# Designing a nanobody against a bacterial peptidyl-prolyl cis-trans isomerase

Target sequence: MVSFSCQFIGTLMYRNYRFFVFLSLLFFQNLALADQTDTPLTGKEYLKQNAEREGVIVTRSGLQYEILQSGDGATPRRRDRVVAHYRGTFIDGKEFDSSFKRNKPLEFRTDQVIKGWGEALMLMKEGDKWRLHIPYKLGYGKDGYGPIPPKSVLIFEVELLEVKR

Starting nanobody, numbered sequentially along the chain: EVQLVESGGGLVQPGGSLRLSCAASGGTLSSYMMGWFRQAPGKEREFVAAIGGGPMKPAYADSVKGRFTISADNSKNTAYLQMNSLKPEDTAVYYCAKGESYYYEDWGQGTLVTVSS

Folding the sequences together gives this model.
Amino acid sequence: MVSFSCQFIGTLMYRNYRFFVFLSLLFFQNLALADQTDTPLTGKEYLKQNAEREGVIVTRSGLQYEILQSGDGATPRRRDRVVAHYRGTFIDGKEFDSSFKRNKPLEFRTDQVIKGWGEALMLMKEGDKWRLHIPYKLGYGKDGYGPIPPKSVLIFEVELLEVKR
Amino acid sequence: EVQLVESGGGLVQPGGSLRLSCAASGGTLSSYMMGWFRQAPGKEREFVAAIGGGPMKPAYADSVKGRFTISADNSKNTAYLQMNSLKPEDTAVYYCAKGESYYYEDWGQGTLVTVSS
Repeated sequence: MVSFSCQFIGTLMYRNYRFFVFLSLLFFQNLALADQTDTPLTGKEYLKQNAEREGVIVTRSGLQYEILQSGDGATPRRRDRVVAHYRGTFIDGKEFDSSFKRNKPLEFRTDQVIKGWGEALMLMKEGDKWRLHIPYKLGYGKDGYGPIPPKSVLIFEVELLEVKR
Repeated sequence: EVQLVESGGGLVQPGGSLRLSCAASGGTLSSYMMGWFRQAPGKEREFVAAIGGGPMKPAYADSVKGRFTISADNSKNTAYLQMNSLKPEDTAVYYCAKGESYYYEDWGQGTLVTVSS
């Protein structure tokens, strides 16, 4: 609720003027306030803030994750094949990994993916759904990759559907 | 069904560079693994490089690591192979391929690269 400036008016005319001016200023102020709230975080700033969130675990490598759903199945070993669903976004919420077959999960070995994924998968259980917050050194690095800019922090929701041995 | 067309091959001197392109039509590349393979006369087709969708990292054959770079431009529906420090041993027909995981289903017609002085 915006209430600035109206203190200059103290009569019934002040009430009507205040209401009229209030509508104009509300429109103008909402545009200004929205503009101020869109300052982007750096990757380092994002990870620092995210590490303080309840439920976020930070590993020795700097990988951060949060458990969204827990399973009770097998945990992948190095080079195991797995089947997973996922969605990838940047820290501003923009999806970078947008062209998957929606009806078919990806099957791959744990050593064929970026380091952050490989580490996370070997901590997960079949049936888990995690959100990963991946420092660029565990992602696509300082140079980036295709549509991924240099030094990108990547956010993945990962659902581990099956571990194949 | 995706159709793949390679371009950018040609004759180049040792130490030179070429950039191969693989343009796709009839579908999008962004959710698939794209690979480059090559076949020299009288030899079996061999893996060169791959770029994947999702969390997949680039992969390279040992013989090309540090010299070749695979990339993709999803807005142009095109995959690229930048080949630097070319050697006579790199002479081959280069094919791009599209698939899921390790299985490549769609293949291009190939583009010839000749490294010779």

All structures and binding changes here are computed predictions, not laboratory measurements.

## 1. S31M, K57Y, P58M

In the starting binder, our first parent, CDR1's S31 has no steady contact. In CDR2, K57 hydrogen-bonds to the target's D111 and Q112 backbone, and P58 rests against target Y145. What do these replacements do?

Prediction: Computed affinity falls sharply, and the parent stays. No reliable pose emerges, leaving the cause unclear.

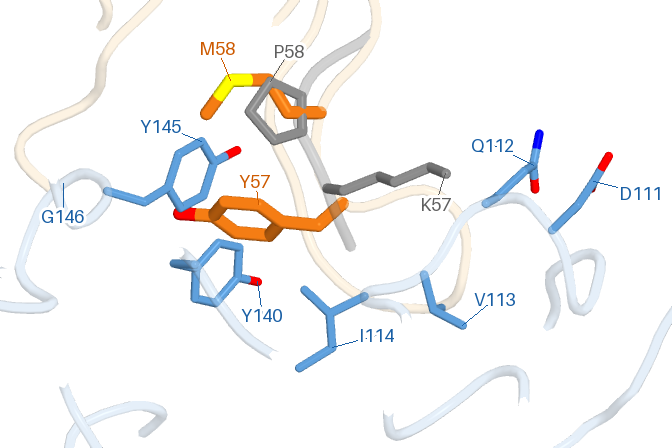
K57Y and P58M overlaid on the parent's pose near target Q112 and Y145, with old side chains gray, new ones orange and target residues blue. Dashes in these pictures mark polar contacts in a single prediction; the text counts only contacts that most of the models share.

## 2. M56F, K57W

Binder M56 lies against target L106, F108 and Q112, and K57 against Q112 and V113. How do aromatic rings fare here?

Prediction: The pair is computed to be very unfavorable. The pose is uncertain; perhaps the rings crowd this surface.

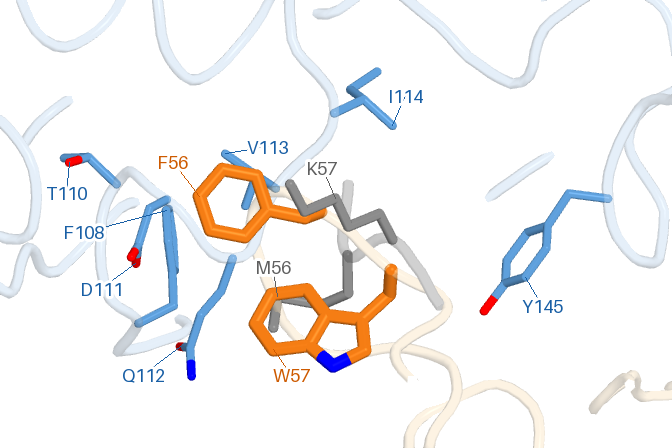
M56F and K57W overlaid on the parent's pose near target F108 and Q112.

## 3. M56L, K57L, Y102D

Binder M56, K57 and CDR3's Y102 all touch target Q112. What happens with two leucines and an aspartate?

Prediction: The replacements are predicted to be harmless but are not kept. L56 still meets target L106 and F108. L57 loses the D111 bond but reaches I114, while D102 finds no steady partner. Gains and losses may cancel.

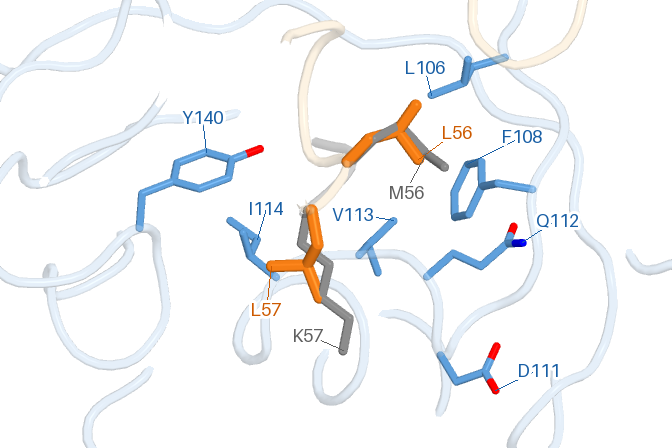
M56L and K57L beside target L106, F108 and I114.

## 4. K57F, Y102H

Binder K57 runs along the target's Q112–V113 loop, and Y102 leans on Q112. How does this pair compare?

Prediction: A large predicted loss, without a dependable pose. Every aromatic tried at 57 has fared badly, suggesting poor fit, though none was tried alone.

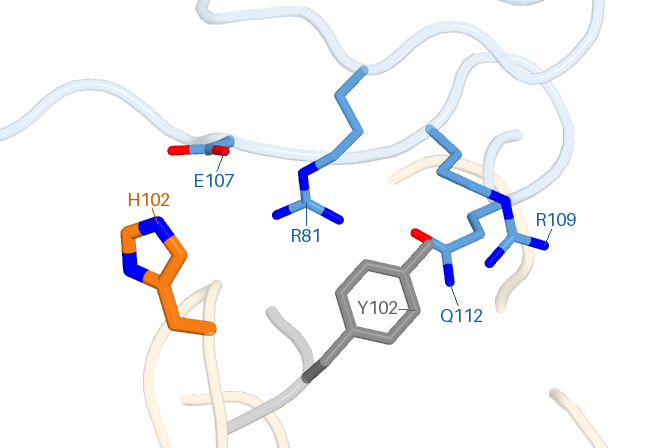
Y102H overlaid on the parent's pose near target R109 and Q112.

## 5. S30T, Y102K

CDR1's S30 grazes target D97, and binder Y102 contacts Q112. Do threonine and lysine change anything?

Prediction: Predicted affinity holds level, and the parent stays. T30 still grazes D97 and K102 has no steady partner, so the tyrosine probably contributes little.

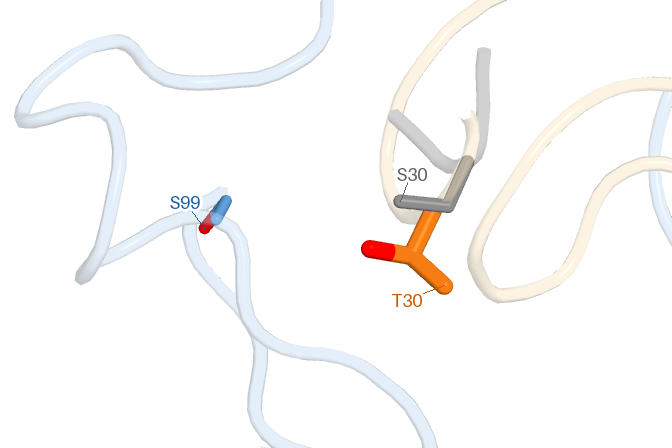
S30T near target S99.

## 6. M56L, K57E, E100D

Binder M56 touches target L106 and F108, K57 bonds to the D111 backbone, and CDR3's E100 forms a salt bridge with target K104. What follows from these replacements?

Prediction: Computed affinity falls, and the pose is unreliable. M56L was tolerated in variant 3, so suspicion rests on an acid near target D111 or a shorter reach toward K104.

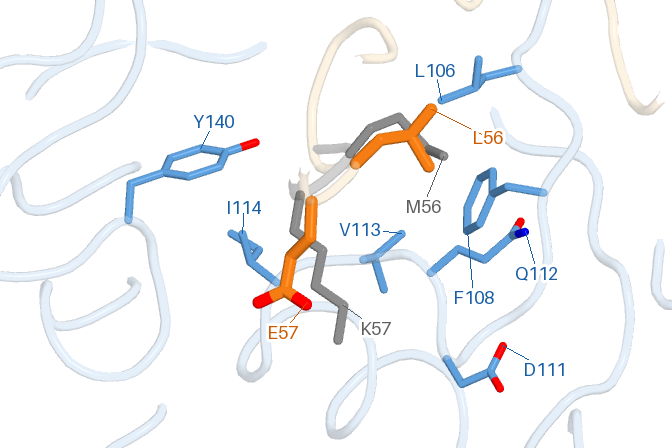
M56L and K57E near target F108, D111 and Q112.

## 7. S30V, Y32N

In the binder's CDR1, S30 only brushes target D97, and Y32 has no steady contact. What do valine and asparagine bring?

Prediction: No appreciable change is computed, and neither is kept. V30 has no steady partner and N32 just reaches target R102, suggesting both positions are peripheral.

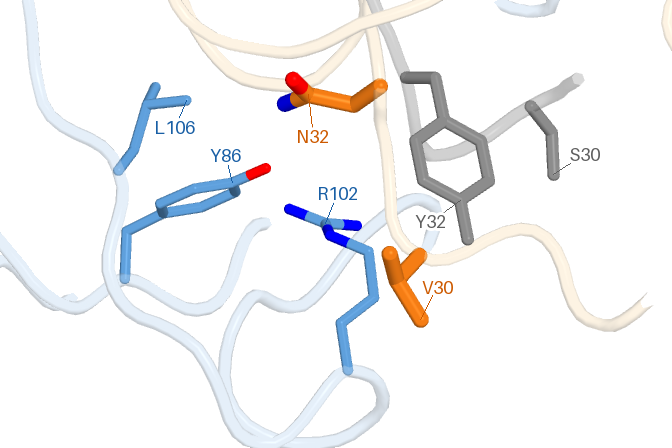
S30V and Y32N near target Y86 and R102, with the parent overlaid on the new pose.

## 8. G52L, K57G, Y102R

CDR2's G52 skims target Y145, while binder K57 and Y102 contact Q112. What is the effect of redistributing side-chain bulk?

Prediction: A steep predicted loss, with no trustworthy pose. Glycine at 57 gives up side-chain packing, and leucine at 52 may strain the loop.

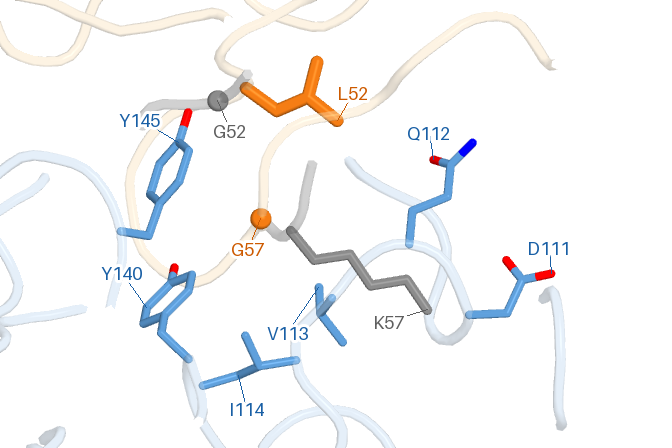
K57G and G52L near target Q112, V113 and Y145.

## 9. G53Y, P55I, K57I

CDR2's G53 brushes target Y86 and D97. Binder P55 nestles among Y86, L106, V113 and W117, and K57 bonds to the Q112 backbone. Do hydrophobic replacements suit these positions?

Prediction: They are predicted to be harmful, and the pose is uncertain. Proline's compact ring may matter in this pocket, but its role is not isolated.

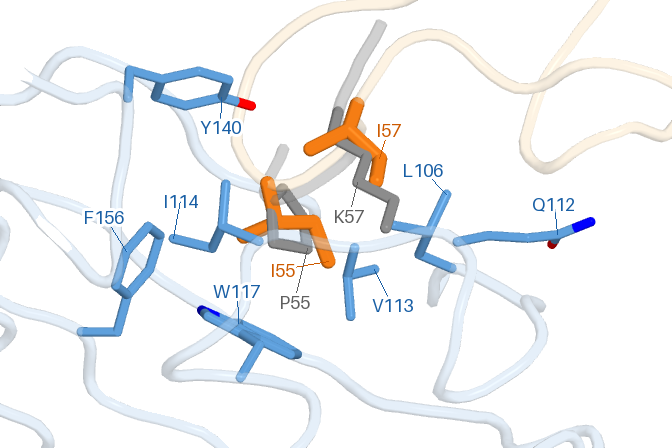
P55I and K57I near target V113, W117 and F156.

## 10. S31W, Y102L

Binder S31 lacks a steady partner, and Y102 touches target Q112. How do tryptophan and leucine compare?

Prediction: The variant is computed to be neutral and is set aside. W31 meets target F96 and D97, and L102 meets R81, so added contact need not raise predicted affinity.

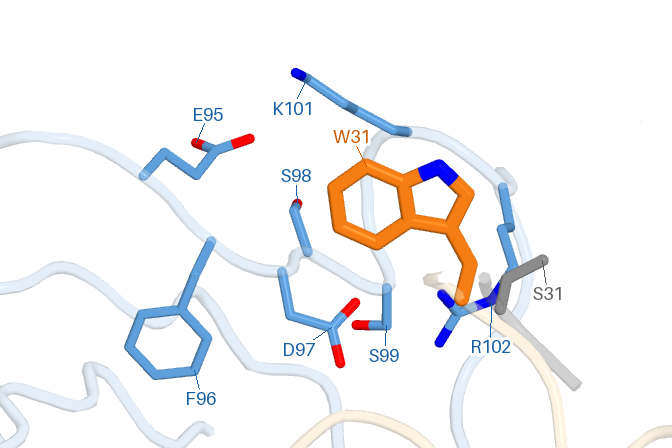
S31W beside target F96 and D97.

## 11. I51Y, G54P

In CDR2, I51 rests on target Y145, while G54's backbone hydrogen-bonds to target Y86, D97 and Y140. What do two new rings do?

Prediction: Predicted affinity rises greatly, and this variant becomes the parent. Y51 touches both Y145 and G146. P54 keeps the Y86 bond, loses the others, and fits against target F96, Y140, Y145, P147 and I148. Proline plausibly fills a hydrophobic hollow and stiffens the loop, though the two replacements share the credit.

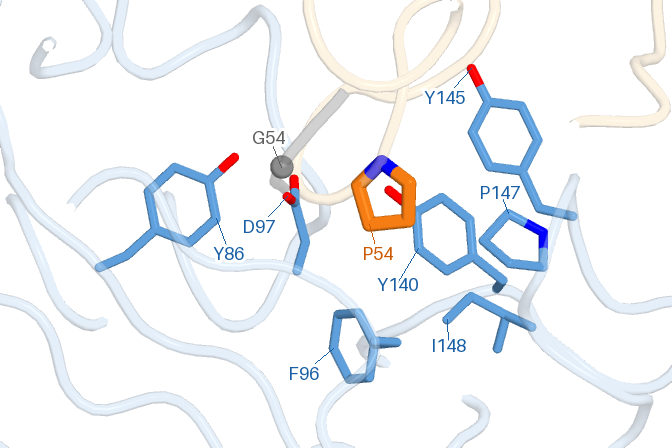
G54P among target F96, Y140, Y145, P147 and I148.

## 12. S31D, M56L, S101I

In the new parent, S31 grazes target R102, M56 touches F108 and Q112, and CDR3's S101 bonds to the target's E107 backbone. How do these replacements fare?

Prediction: Computed affinity is essentially unchanged, so the parent stays. D31 forms a salt bridge with R102, L56 trades F108 for L106, and I101 swaps its hydrogen bond for contact with F108. These exchanges may balance.

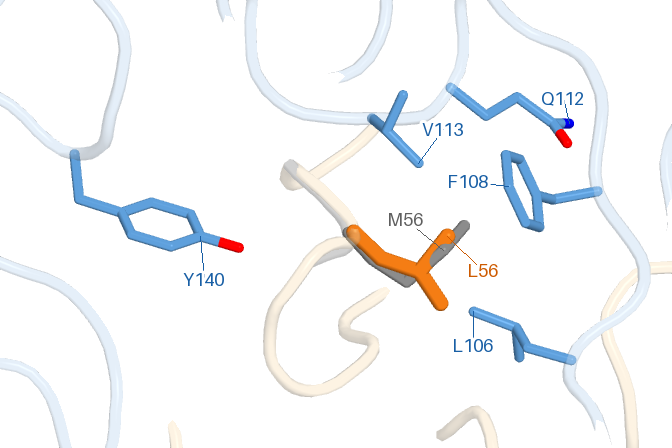
M56L near target L106, F108 and Q112.

## 13. P58R, Y102W

Binder P58 sits against target Y145, and Y102 against Q112. What do larger side chains do?

Prediction: They are computed to be unfavorable. Both contacts persist, but binder Y51 loses target G146. Removing proline may loosen CDR2, though the contacts explain little.

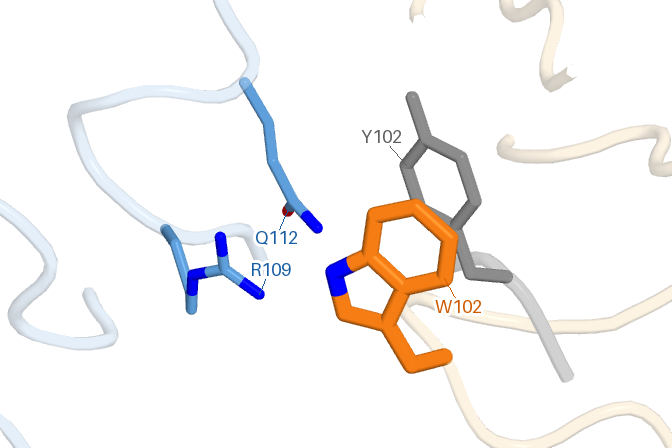
Y102W beside target R109 and Q112.

## 14. G52P, E100R

Binder G52's backbone now bonds to target Y145, and E100 pairs with target K104. What comes of a proline and a charge reversal?

Prediction: A predicted loss. Neither new residue holds a steady contact, and binder P54 loses Y145. Proline may distort the backbone, while arginine cannot form a salt bridge with lysine.

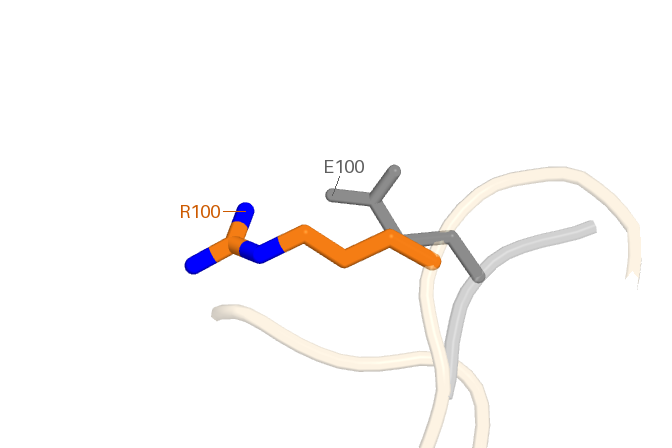
E100R with the parent overlaid on the new pose and no target residue near enough to draw.

## 15. S31L, P58V

Binder S31 lightly touches target R102, and P58 lies against Y145. How do leucine and valine serve?

Prediction: They are predicted to be very harmful. L31 still grazes R102, but V58 hardly reaches Y145. Binder Y51 loses target G146, and P54 loses Y145 and P147, suggesting that P58 holds CDR2 against this target loop.

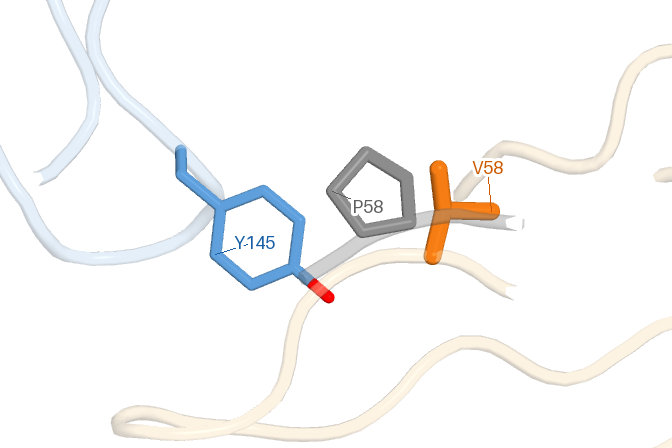
P58V beside target Y145.

## 16. G52M, P55Q, P58H

Binder G52 and P58 contact target Y145, while P55 occupies the pocket lined by Y86, W117 and F156. What happens when all three change?

Prediction: Computed affinity drops steeply, leaving no credible pose. Polar glutamine probably suits the hydrophobic pocket poorly, and losing both prolines may relax the loop.

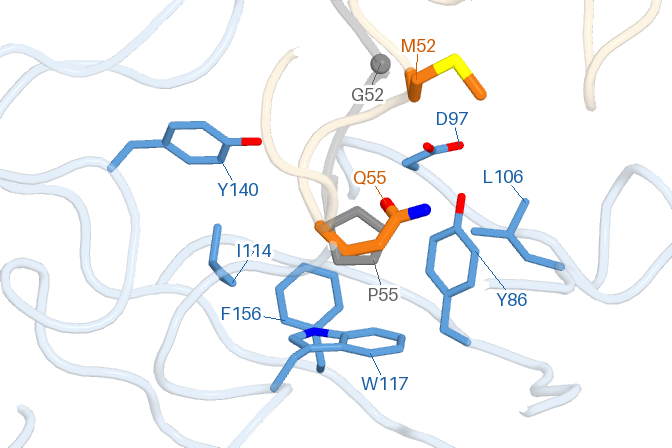
P55Q and G52M near target Y86, W117 and F156.

## 17. G52L, P54L

Binder G52 bonds to target Y145, and P54 fills the hollow by F96 and Y140. Can leucines do these jobs?

Prediction: The pair is computed to be unfavorable. Both leucines preserve the old contacts, but binder P55 loses target V113, and CDR3 loses its bonds to K104 and E107. Extra bulk may shift the binder.

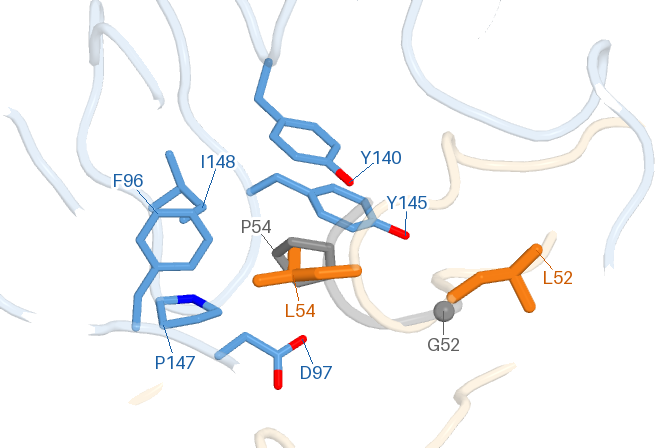
P54L and G52L near target F96, Y140 and Y145.

## 18. S31D, K57L, Y102D

Binder S31 brushes target R102, K57 bonds to the D111 and Q112 backbone, and Y102 touches Q112. What does this combination do?

Prediction: A predicted gain, making this variant the parent. D31 forms a salt bridge with target R102. Binder D102 forms salt bridges with target R81 and R109 and hydrogen-bonds to Q112. L57 gives up D111, keeps the Q112 bond and reaches I114. Each replacement appeared earlier in a neutral variant, so the benefit seems to depend on their combination or on the remodelled CDR2.

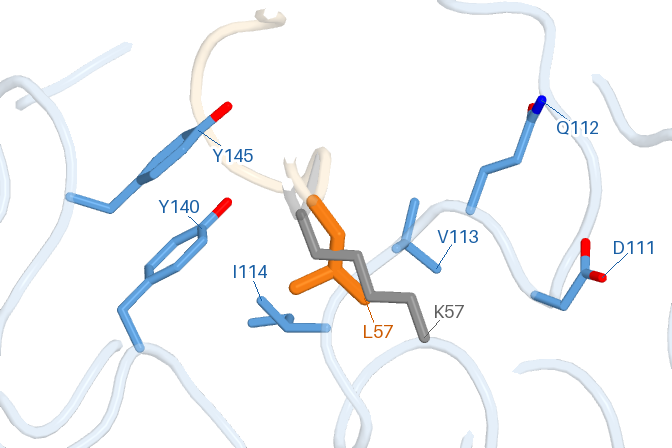
K57L beside target Q112, V113 and I114.

## What this target wants

Variant 18 is the best design overall, carrying S31D, I51Y, G54P, K57L and Y102D. Its predicted affinity is far above the start's, with moderate confidence in the modelled interface.

Final sequence: EVQLVESGGGLVQPGGSLRLSCAASGGTLSDYMMGWFRQAPGKEREFVAAYGGPPMLPAYADSVKGRFTISADNSKNTAYLQMNSLKPEDTAVYYCAKGESDYYEDWGQGTLVTVSS

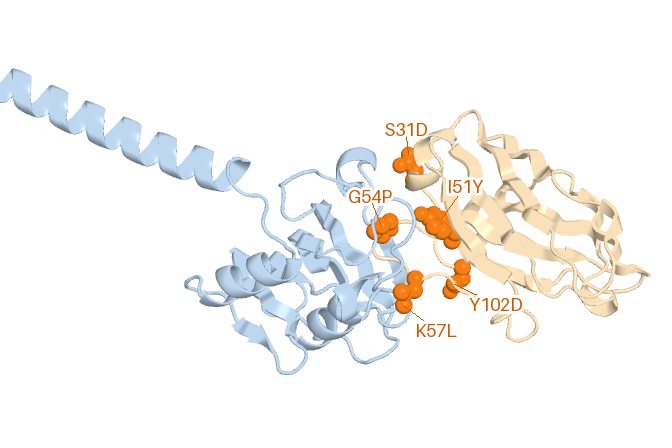
The final complex, with the target pale blue, the binder pale orange and changed side chains as orange spheres.

The predictions favor an interface carried by CDR2. Binder P54 and P55 fill the target's aromatic-rich pocket, while Y51, G52 and P58 hold target Y145. Methionine or leucine suits binder position 56, and leucine at 57 covers target V113 and I114 while keeping the backbone bond to Q112.

Around this core, they favor acidic binder residues facing basic target residues: D31 toward R102, E100 toward K104, and D102 toward R81 and R109.

They disfavor aromatics at binder position 57, replacing G52 or the prolines at 54, 55 and 58, and shortening E100 or reversing its charge. Every variant changed several residues, so each single-position preference remains an inference.